# Editing a minibinder against an MmcQ/YjbR family protein

The target was an MmcQ/YjbR family DNA-binding protein from Hyphomicrobiales.

Target sequence: MGAHVWKVGIPGEKTSKVFAIARQDEGDETPRVTFKVSDIGYEILRDAPGCIPAPHLASRGMKWIQWRSPETLSWDALLEHIAESHALVVPGLTKAVRRSVGLLAAE

Starting binder: NSEEYEKYLEKGELYDGNPVYRSKRSGIEYIIDKELGELWIIDPKKDEIYAVDVEGMSDEEVIEKQILPEEEEEEEEEQ

The two are predicted to dock like this:
């Protein structure tokens, strides 16, 4: 069994934010890749062949998708979604940094 | 021991073979992934997942040193 987690660090903390999780069971030819999506992305992908609402996470109301085969999303499209998940996670970090220097209060 | 953490946590289903511990107060969930040596913290309210390095720690050590202190701090903040 192999696993990989894509994370982005939180400034000043030892904790990281997760934006993608890949896990491949022994004997499987494709990994199961879980990633965060926008509200619109969730509605598109939750019923798409080769994708499911992320087990456990989606039942808690979280907008995460698990890719299980290239039936709808090719490998290249999966990589694009992993990058989009990263972009969804980063804004909270960026806003916190901006507030620490007082710039967001002017907006 | 198990009675102490049951004040704050419910032990639930498995996620990819790892137990899920759910906060009774907040609904935040904790998963100890032994293959990666990580504690995952799932916050449904924020729609976020966090990771903390816990390599080399037993489940009991993670609960006592990484999970329960956070749950106790959140209880104090509500007062």
């Amino acid at each position: 069994m192999g696993a990989h987690v894509w994370k982005v660090g939180i400034p000043g903390e030892k904790t990281s934010k997760v934006f993608a999780i890949a896990r491949q069971d022994e004997g499987d030819e494709t990994p199961r890749v879980t990633f965060k999506v926008s509200d619109i992305g969730y509605e598109i992908l939750r019923d798409a062949p080769g994708c499911i609402p992320a087990p456990h996470l989606a039942s808690r109301g979280m907008k995460w998708i698990q890719w299980r085969s290239p039936e709808t999303l090719s490998w290249d499209a999966l990589l694009e979604h992993i990058a989009e998940s990263h972009a969804l996670v980063v804004p909270g970090l960026t806003k916190a940094v901006r507030r620490s220097v007082g710039l967001l209060a002017a907006e | 021991n198990s009675e102490e953490y049951e004040k704050y946590l419910e032990k639930g289903e498995l996620y990819d073979g790892n137990p899920v511990y759910r906060s009774k107060r907040s609904g935040i969930e904790y998963i100890i992934d032994k293959e990666l040596g990580e504690l995952w913290i799932i916050d449904p309210k924020k729609d976020e997942i966090y990771a903390v390095d816990v390599e080399g720690m037993s489940d009991e050590e993670v609960i006592e040193k990484q999970i329960l202190p956070e749950e106790e701090e959140e209880e104090e903040e509500e007062q």

All structures and outcomes here were computed, and none was measured.

## Candidate 1

With Glu35Asp, Ile42Leu and Pro44Phe, the binder was expected to bind about as avidly as the parent sequence, initially the starting binder. Loop residue 35 lost its salt bridge to target Arg23, and Leu42, in strand 4, kept target Leu57 but lost Met62. Phe44 covered target Arg60 and Met62 as the loop proline had, perhaps preserving enough packing. The edits were not kept.

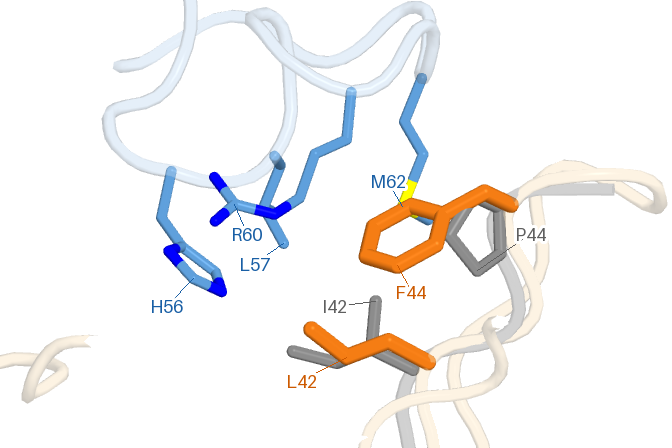
Pro44Phe and Ile42Leu near target Leu57, Arg60 and Met62, with old side chains gray, new ones orange and target residues blue. Dashes in these pictures mark polar contacts in a single prediction; the discussion ignores those that don't recur across predictions.

## Candidate 2

Asp16Gln and Asp33Asn were predicted to preserve affinity and were not adopted. Both aspartates, in a loop and strand 3 respectively, had formed salt bridges with target Arg23. The neutral amides lost these, although Gln16 still lay against the arginine. Neither charge pair appeared essential.

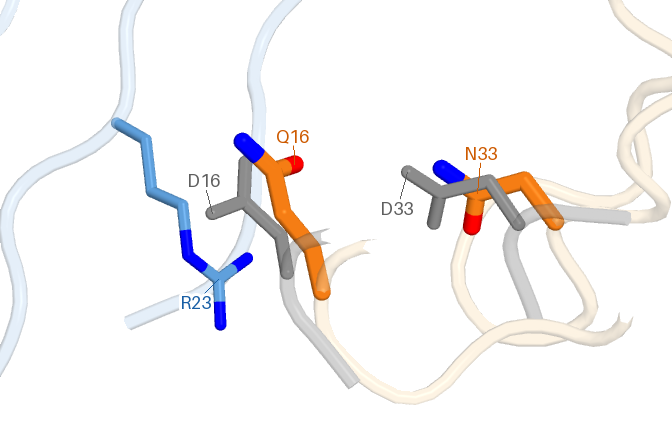
Asp16Gln and Asp33Asn beside target Arg23.

## Candidate 3

Against Tyr15Phe, Asp47Glu and Ile49Ala, the parent sequence remained the better predicted binder by far. Phe15 still packed on target His56, but strand 5 suffered. Asp47 had hydrogen-bonded to target Lys36, Trp64 and the Lys63 backbone, whereas the longer glutamate merely rested on Met62. Ile49 had nestled among target Val18, Leu57, Met62 and Trp64. Alanine retained the backbone bond to Val18 but packed only on Trp64. Either loss could have been costly.

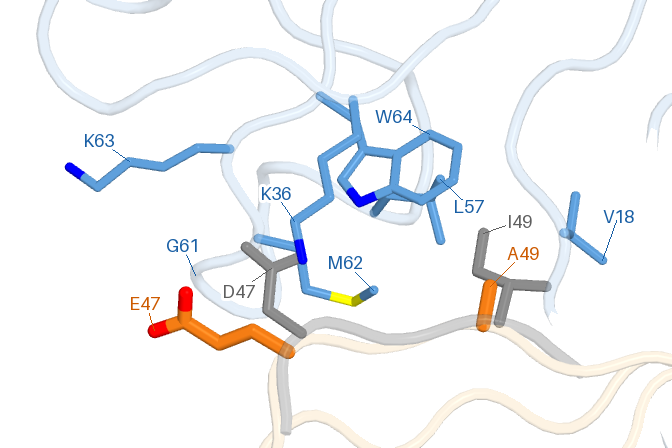
Ile49Ala and Asp47Glu near target Val18, Lys36, Leu57, Met62 and Trp64.

## Candidate 4

Under Glu29Arg, Glu35Gln and Leu36Tyr, modelled binding was impaired, and the edits were dropped. Glu29, in strand 3, had hydrogen-bonded to target His56 and paired with Arg60; arginine only grazed them and brought a like charge toward Arg60. Gln35 lost target Arg23, while Tyr36 gained a hydrogen bond to the backbone of target Ala3. Since candidate 1 had tolerated losing the bridge at 35, the charge reversal was the likelier cause.

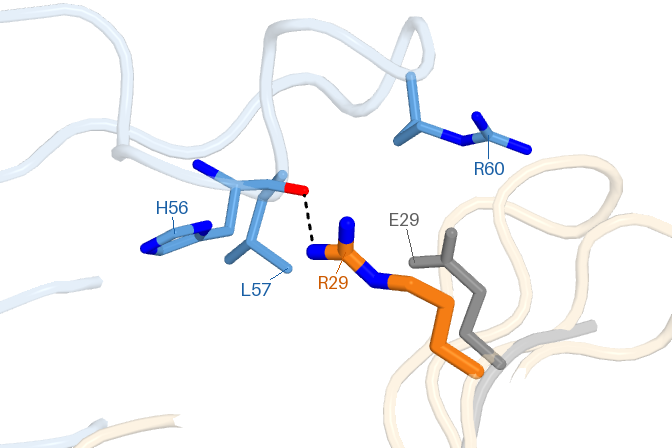
Glu29Arg beside target His56, Leu57 and Arg60.

## Candidate 5

The binder carrying Tyr15Phe and Asp47Asn was expected to bind about as avidly as the parent sequence, which stayed. Phe15, in strand 1, kept its contact with target His56. Asn47, similar in size to aspartate, retained the hydrogen bonds to target Lys36 and Trp64, though not Lys63. This suggested that shape mattered more than charge at 47, and that strand 5 explained candidate 3.

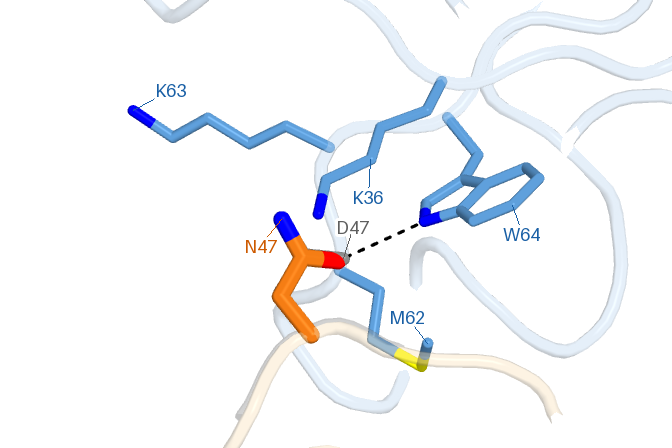
Asp47Asn among target Lys36, Met62, Lys63 and Trp64.

## Candidate 6

Glu13Leu, Asp43Tyr and Pro44Glu were predicted to reduce affinity greatly and were discarded. Glu13, in strand 1, had engaged target His56 and Arg60, Asp43 had brushed target Met62, and Pro44 had packed on Arg60 and Met62. None of the replacements made steady contact. The binder also docked differently, so individual effects could not be separated.

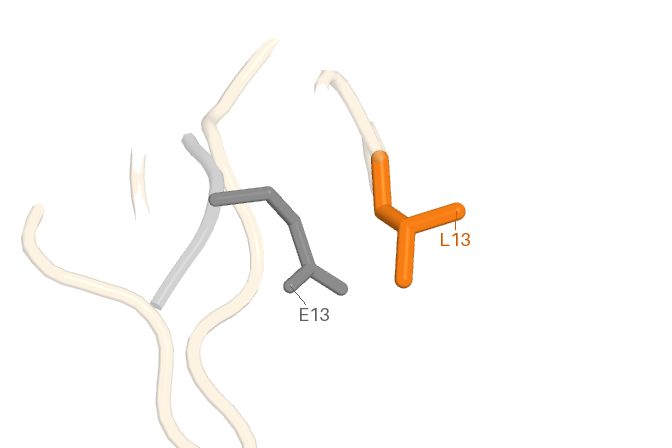
Glu13Leu, with the old binder laid onto the new pose and no target residue close enough to draw.

## Candidate 7

When Val20Ala, Asp47Ala and Tyr50Trp went in, the parent sequence remained the better predicted binder. Ala20, in strand 2, no longer reached target His56, and Ala47 kept only its backbone bond to target Lys36. Trp50, in strand 5, held target Thr15 and Lys17 while trading Ile10 for Ser16, Leu93 and Thr94. The broader packing apparently could not offset the losses.

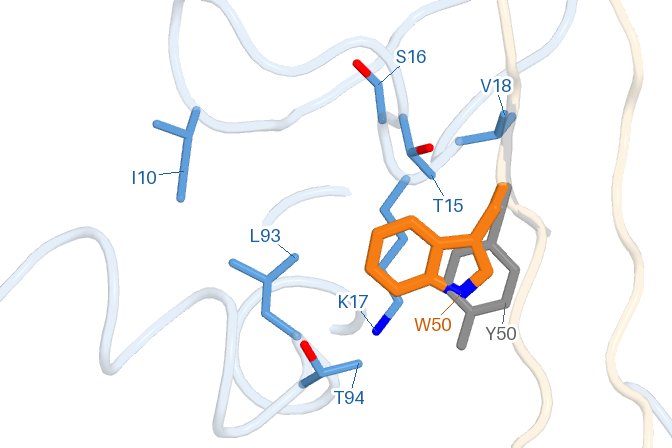
Tyr50Trp near target Ile10, Thr15, Lys17, Leu93 and Thr94.

## Candidate 8

With Glu29Asp, Glu35Asp and Leu36Phe, computed binding was preserved, and the parent sequence stood. Asp29 still engaged target His56 and Arg60, and this time Asp35 reached target Arg23. Phe36 extended its loop's packing from target Ala3 to His4 and Val5. However, binder Trp40 lost Val5 and binder Glu13 lost its polar contacts, so gains and losses may have cancelled.

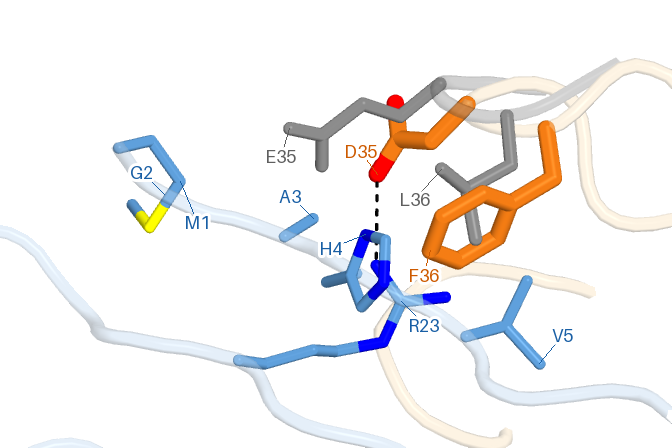
Leu36Phe and Glu35Asp near target Ala3, His4, Val5 and Arg23.

## Candidate 9

The binder with Glu38Asp, Pro44Leu and Glu48Asn was expected to bind less avidly than the parent sequence and was set aside. Asp38, in strand 4, kept the salt bridge to target Lys7 but lost its packing there. Leu44 retained proline's partners. Asn48, in strand 5, exchanged a salt bridge with target Lys17 for a hydrogen bond to Lys36, and binder Ile49 slipped off target Met62. The lost charge pair was a plausible, unproven cause.

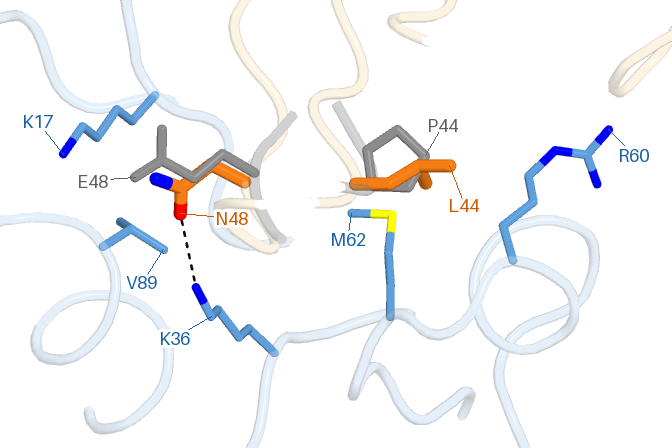
Glu48Asn and Pro44Leu near target Lys17, Lys36, Arg60 and Met62.

## Candidate 10

Val20Leu, Glu35Leu and Glu38Asp were predicted to leave affinity about level and were not retained. Leu20 only skimmed target His56, Leu35 gave up the bridge to target Arg23, and Asp38 again paired with target Lys7. The shorter acid at 38 therefore seemed unlikely to explain candidate 9 alone.

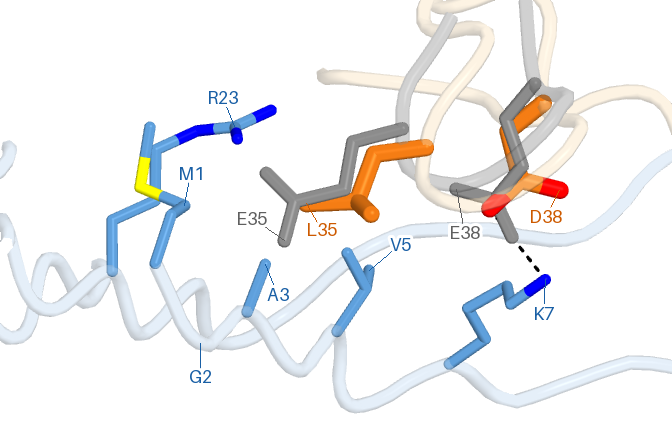
Glu35Leu and Glu38Asp near target Met1, Ala3, Lys7 and Arg23.

## Candidate 11

With Glu29Asp, Tyr50Glu and Gln66Glu, the parent sequence was outperformed in the predictions, and this candidate replaced it. Asp29 kept target His56 and Arg60, while the backbone of binder Gly27 gained a hydrogen bond to Arg60. Glu50 surrendered packing on target Ile10 and Lys17 but formed a salt bridge with Lys17. Residue 66, in helix 2, had lacked steady contact and now paired with target Lys14. Glu29Asp had brought no net gain in candidate 8, so the new acids facing lysines probably contributed.

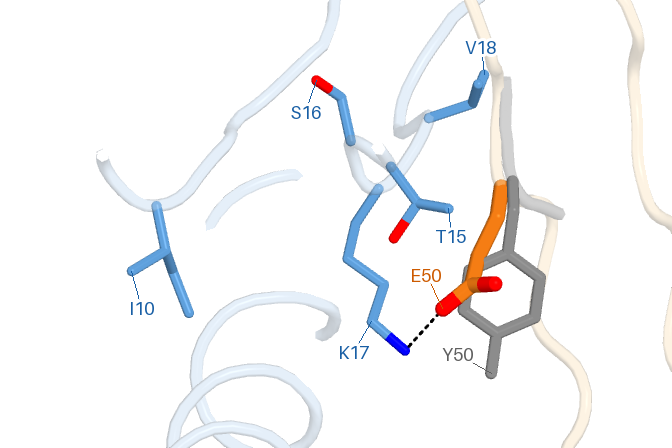
Tyr50Glu near target Ile10, Thr15 and Lys17.

## Candidate 12

Under Glu38Asp, Lys46Arg and Ala51Pro, predicted binding was impaired, so the edits were abandoned. Asp38 still paired with target Lys7. Loop residue 46, formerly at the fringe of target Lys36, now placed positive charge near Lys17. Ala51 had joined strand 5 to target Ser16 through a backbone hydrogen bond. Proline, which lacks an amide hydrogen, lost that bond despite adding packing. Disrupted strand pairing and repulsion were both credible explanations.

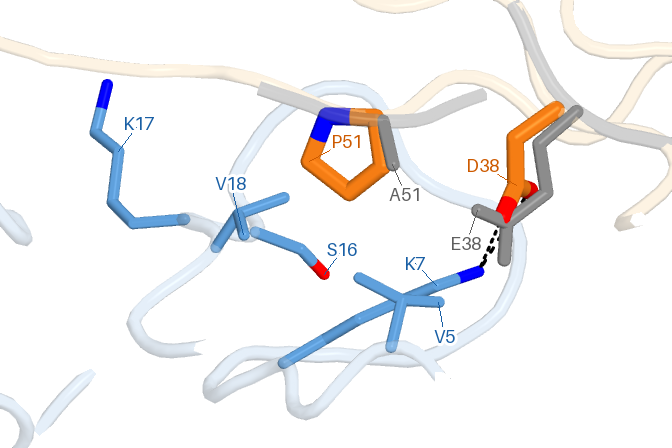
Ala51Pro and Glu38Asp near target Lys7, Ser16, Lys17 and Val18.

## Candidate 13

The binder with Leu36Ser, Val52Arg and Glu66Phe was expected to bind about as avidly as the parent sequence, which was retained. Ser36 largely withdrew from target Ala3 and Val5, while Arg52, in strand 5, packed on target Lys14 and Thr15 as valine had. Phe66 lost the bridge to Lys14. That bridge seemed dispensable, although new contacts from binder Glu35 and Glu50 may have compensated.

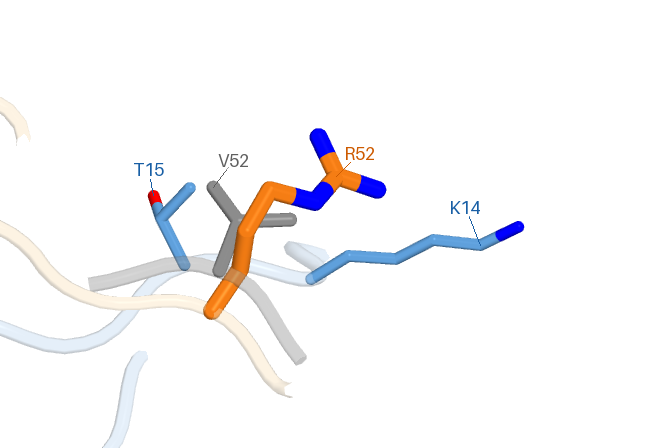
Val52Arg beside target Lys14 and Thr15.

## Candidate 14

Pro44Asp, Asp47Met and Val52Trp were predicted to reduce affinity and were rejected. Asp44 gained a salt bridge with target Arg60 but lost Met62, and Trp52 kept target Lys14 but lost Thr15. Met47 packed on target Gly61 and Met62 but could not make aspartate's bonds to Lys63 and Trp64. Every candidate that lost the bond from 47 to Trp64 had fared worse, though always with accompanying edits.

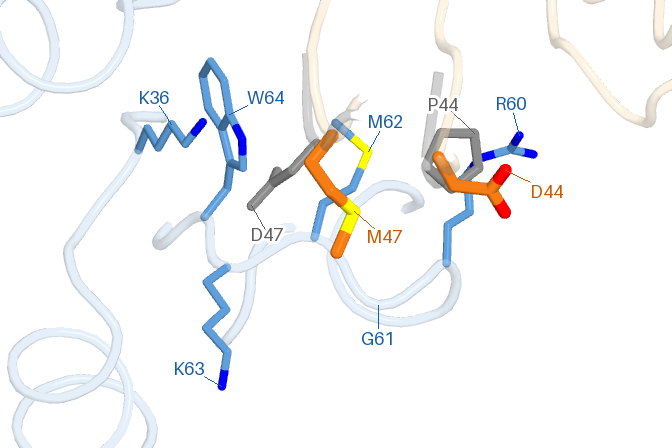
Asp47Met and Pro44Asp near target Lys36, Arg60, Met62 and Trp64.

## Candidate 15

With Tyr15Ile, Arg22Glu and Glu38Tyr, the parent sequence was matched in the predictions and stayed in place. Ile15 still packed on target His56. Glu22, in strand 2, removed a like charge near target Arg60 but scarcely contacted it. Tyr38 replaced the bridge to target Lys7 with packing on Val5 and Lys7, while binder Asp16 lost target Arg23. These trades may have balanced.

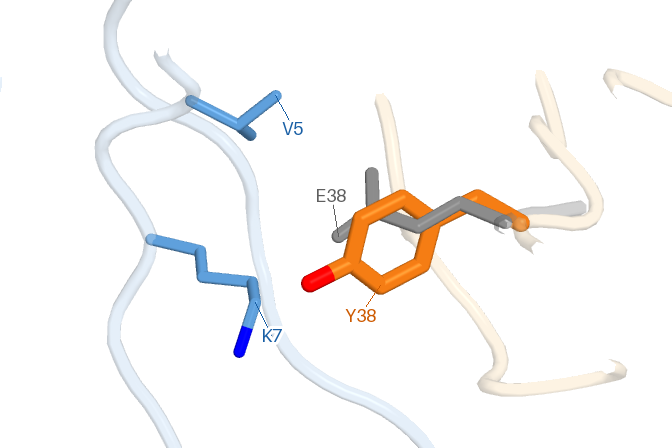
Glu38Tyr beside target Val5 and Lys7.

## Candidate 16

Under Glu4Asp and Glu72Lys, modelled binding was improved, and this became the parent sequence. Neither position, in helices 1 and 2 respectively, contacted the target steadily before or after. The contacts did not explain the gain.

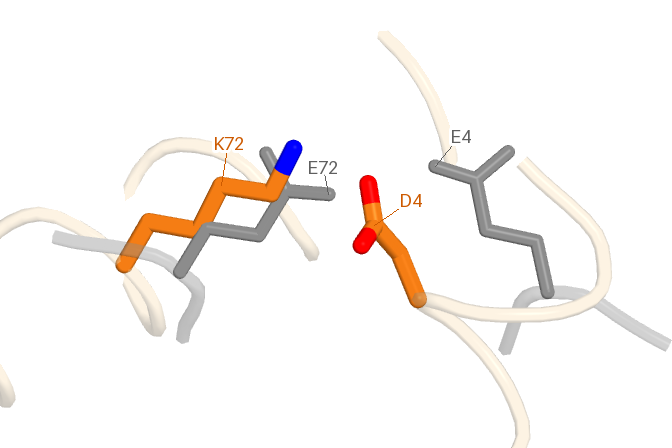
Glu4Asp and Glu72Lys, with no target residue close enough to draw.

## Candidate 17

The binder with Trp40Leu, Asp53Asn and Glu76Ala was expected to bind more avidly than the parent sequence, and the edits were kept. Trp40, in strand 4, had packed on target Val5 and Ile21, whereas leucine only brushed Ile21 and Arg23. Positions 53 and 76 made no steady contact. Elsewhere, binder Tyr15, Glu35 and Leu36 gained packing on target Pro55, Ala3 and His4, respectively. The smaller side chain may have let the surfaces settle together, but no edit was isolated.

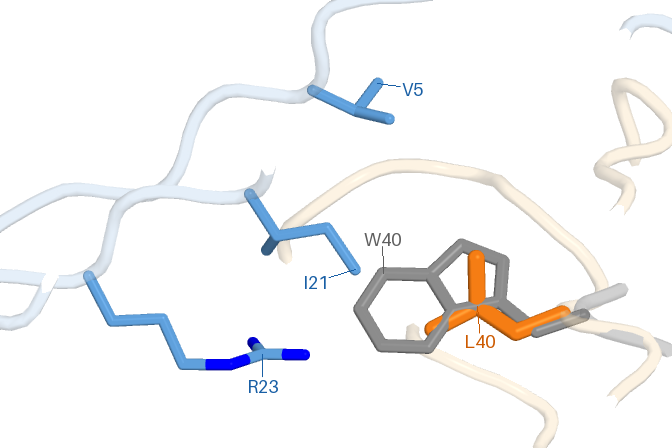
Trp40Leu near target Val5, Ile21 and Arg23.

## What the predictions favored

Candidate 17 was the best design overall, with a confidently modelled interface and far better predicted binding than the start. It combined the edits of candidates 11, 16 and 17.

Final binder: NSEDYEKYLEKGELYDGNPVYRSKRSGIDYIIDKELGELLIIDPKKDEIEAVNVEGMSDEEVIEKEILPEEKEEEAEEQ

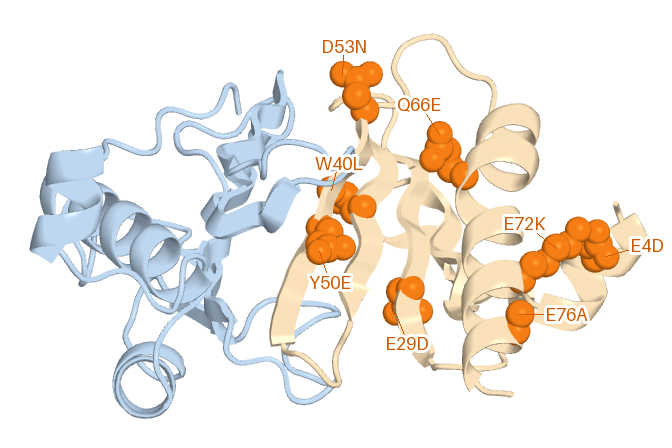
The final complex, with the target pale blue, the binder pale orange and side chains that differ from the start as orange spheres.

The predictions favored a binder whose strand 5 paired with the target backbone, through Ile49 to target Val18 and Ala51 to target Ser16. This strand appeared to need a substantial hydrophobic side chain at 49, against target Val18, Leu57 and Trp64, and a short hydrogen-bonding one, Asp or Asn, at 47. Binder Ile42 and Pro44 covered the neighboring target Leu57 and Met62.

Around this core, the models favored acids facing the target's basic residues: binder position 29 at Arg60, 48 and possibly 50 near Lys17, and, less critically, 66 at Lys14. The bridges to target Arg23 and Lys7 seemed negotiable, and binder position 40 did not need a large aromatic ring.

The changes to avoid, each seen only in combination, were alanine at 49, proline at 51, Glu, Ala or Met at 47, acids at 44, and arginine at 29 or 46, close to the target's own positive charges.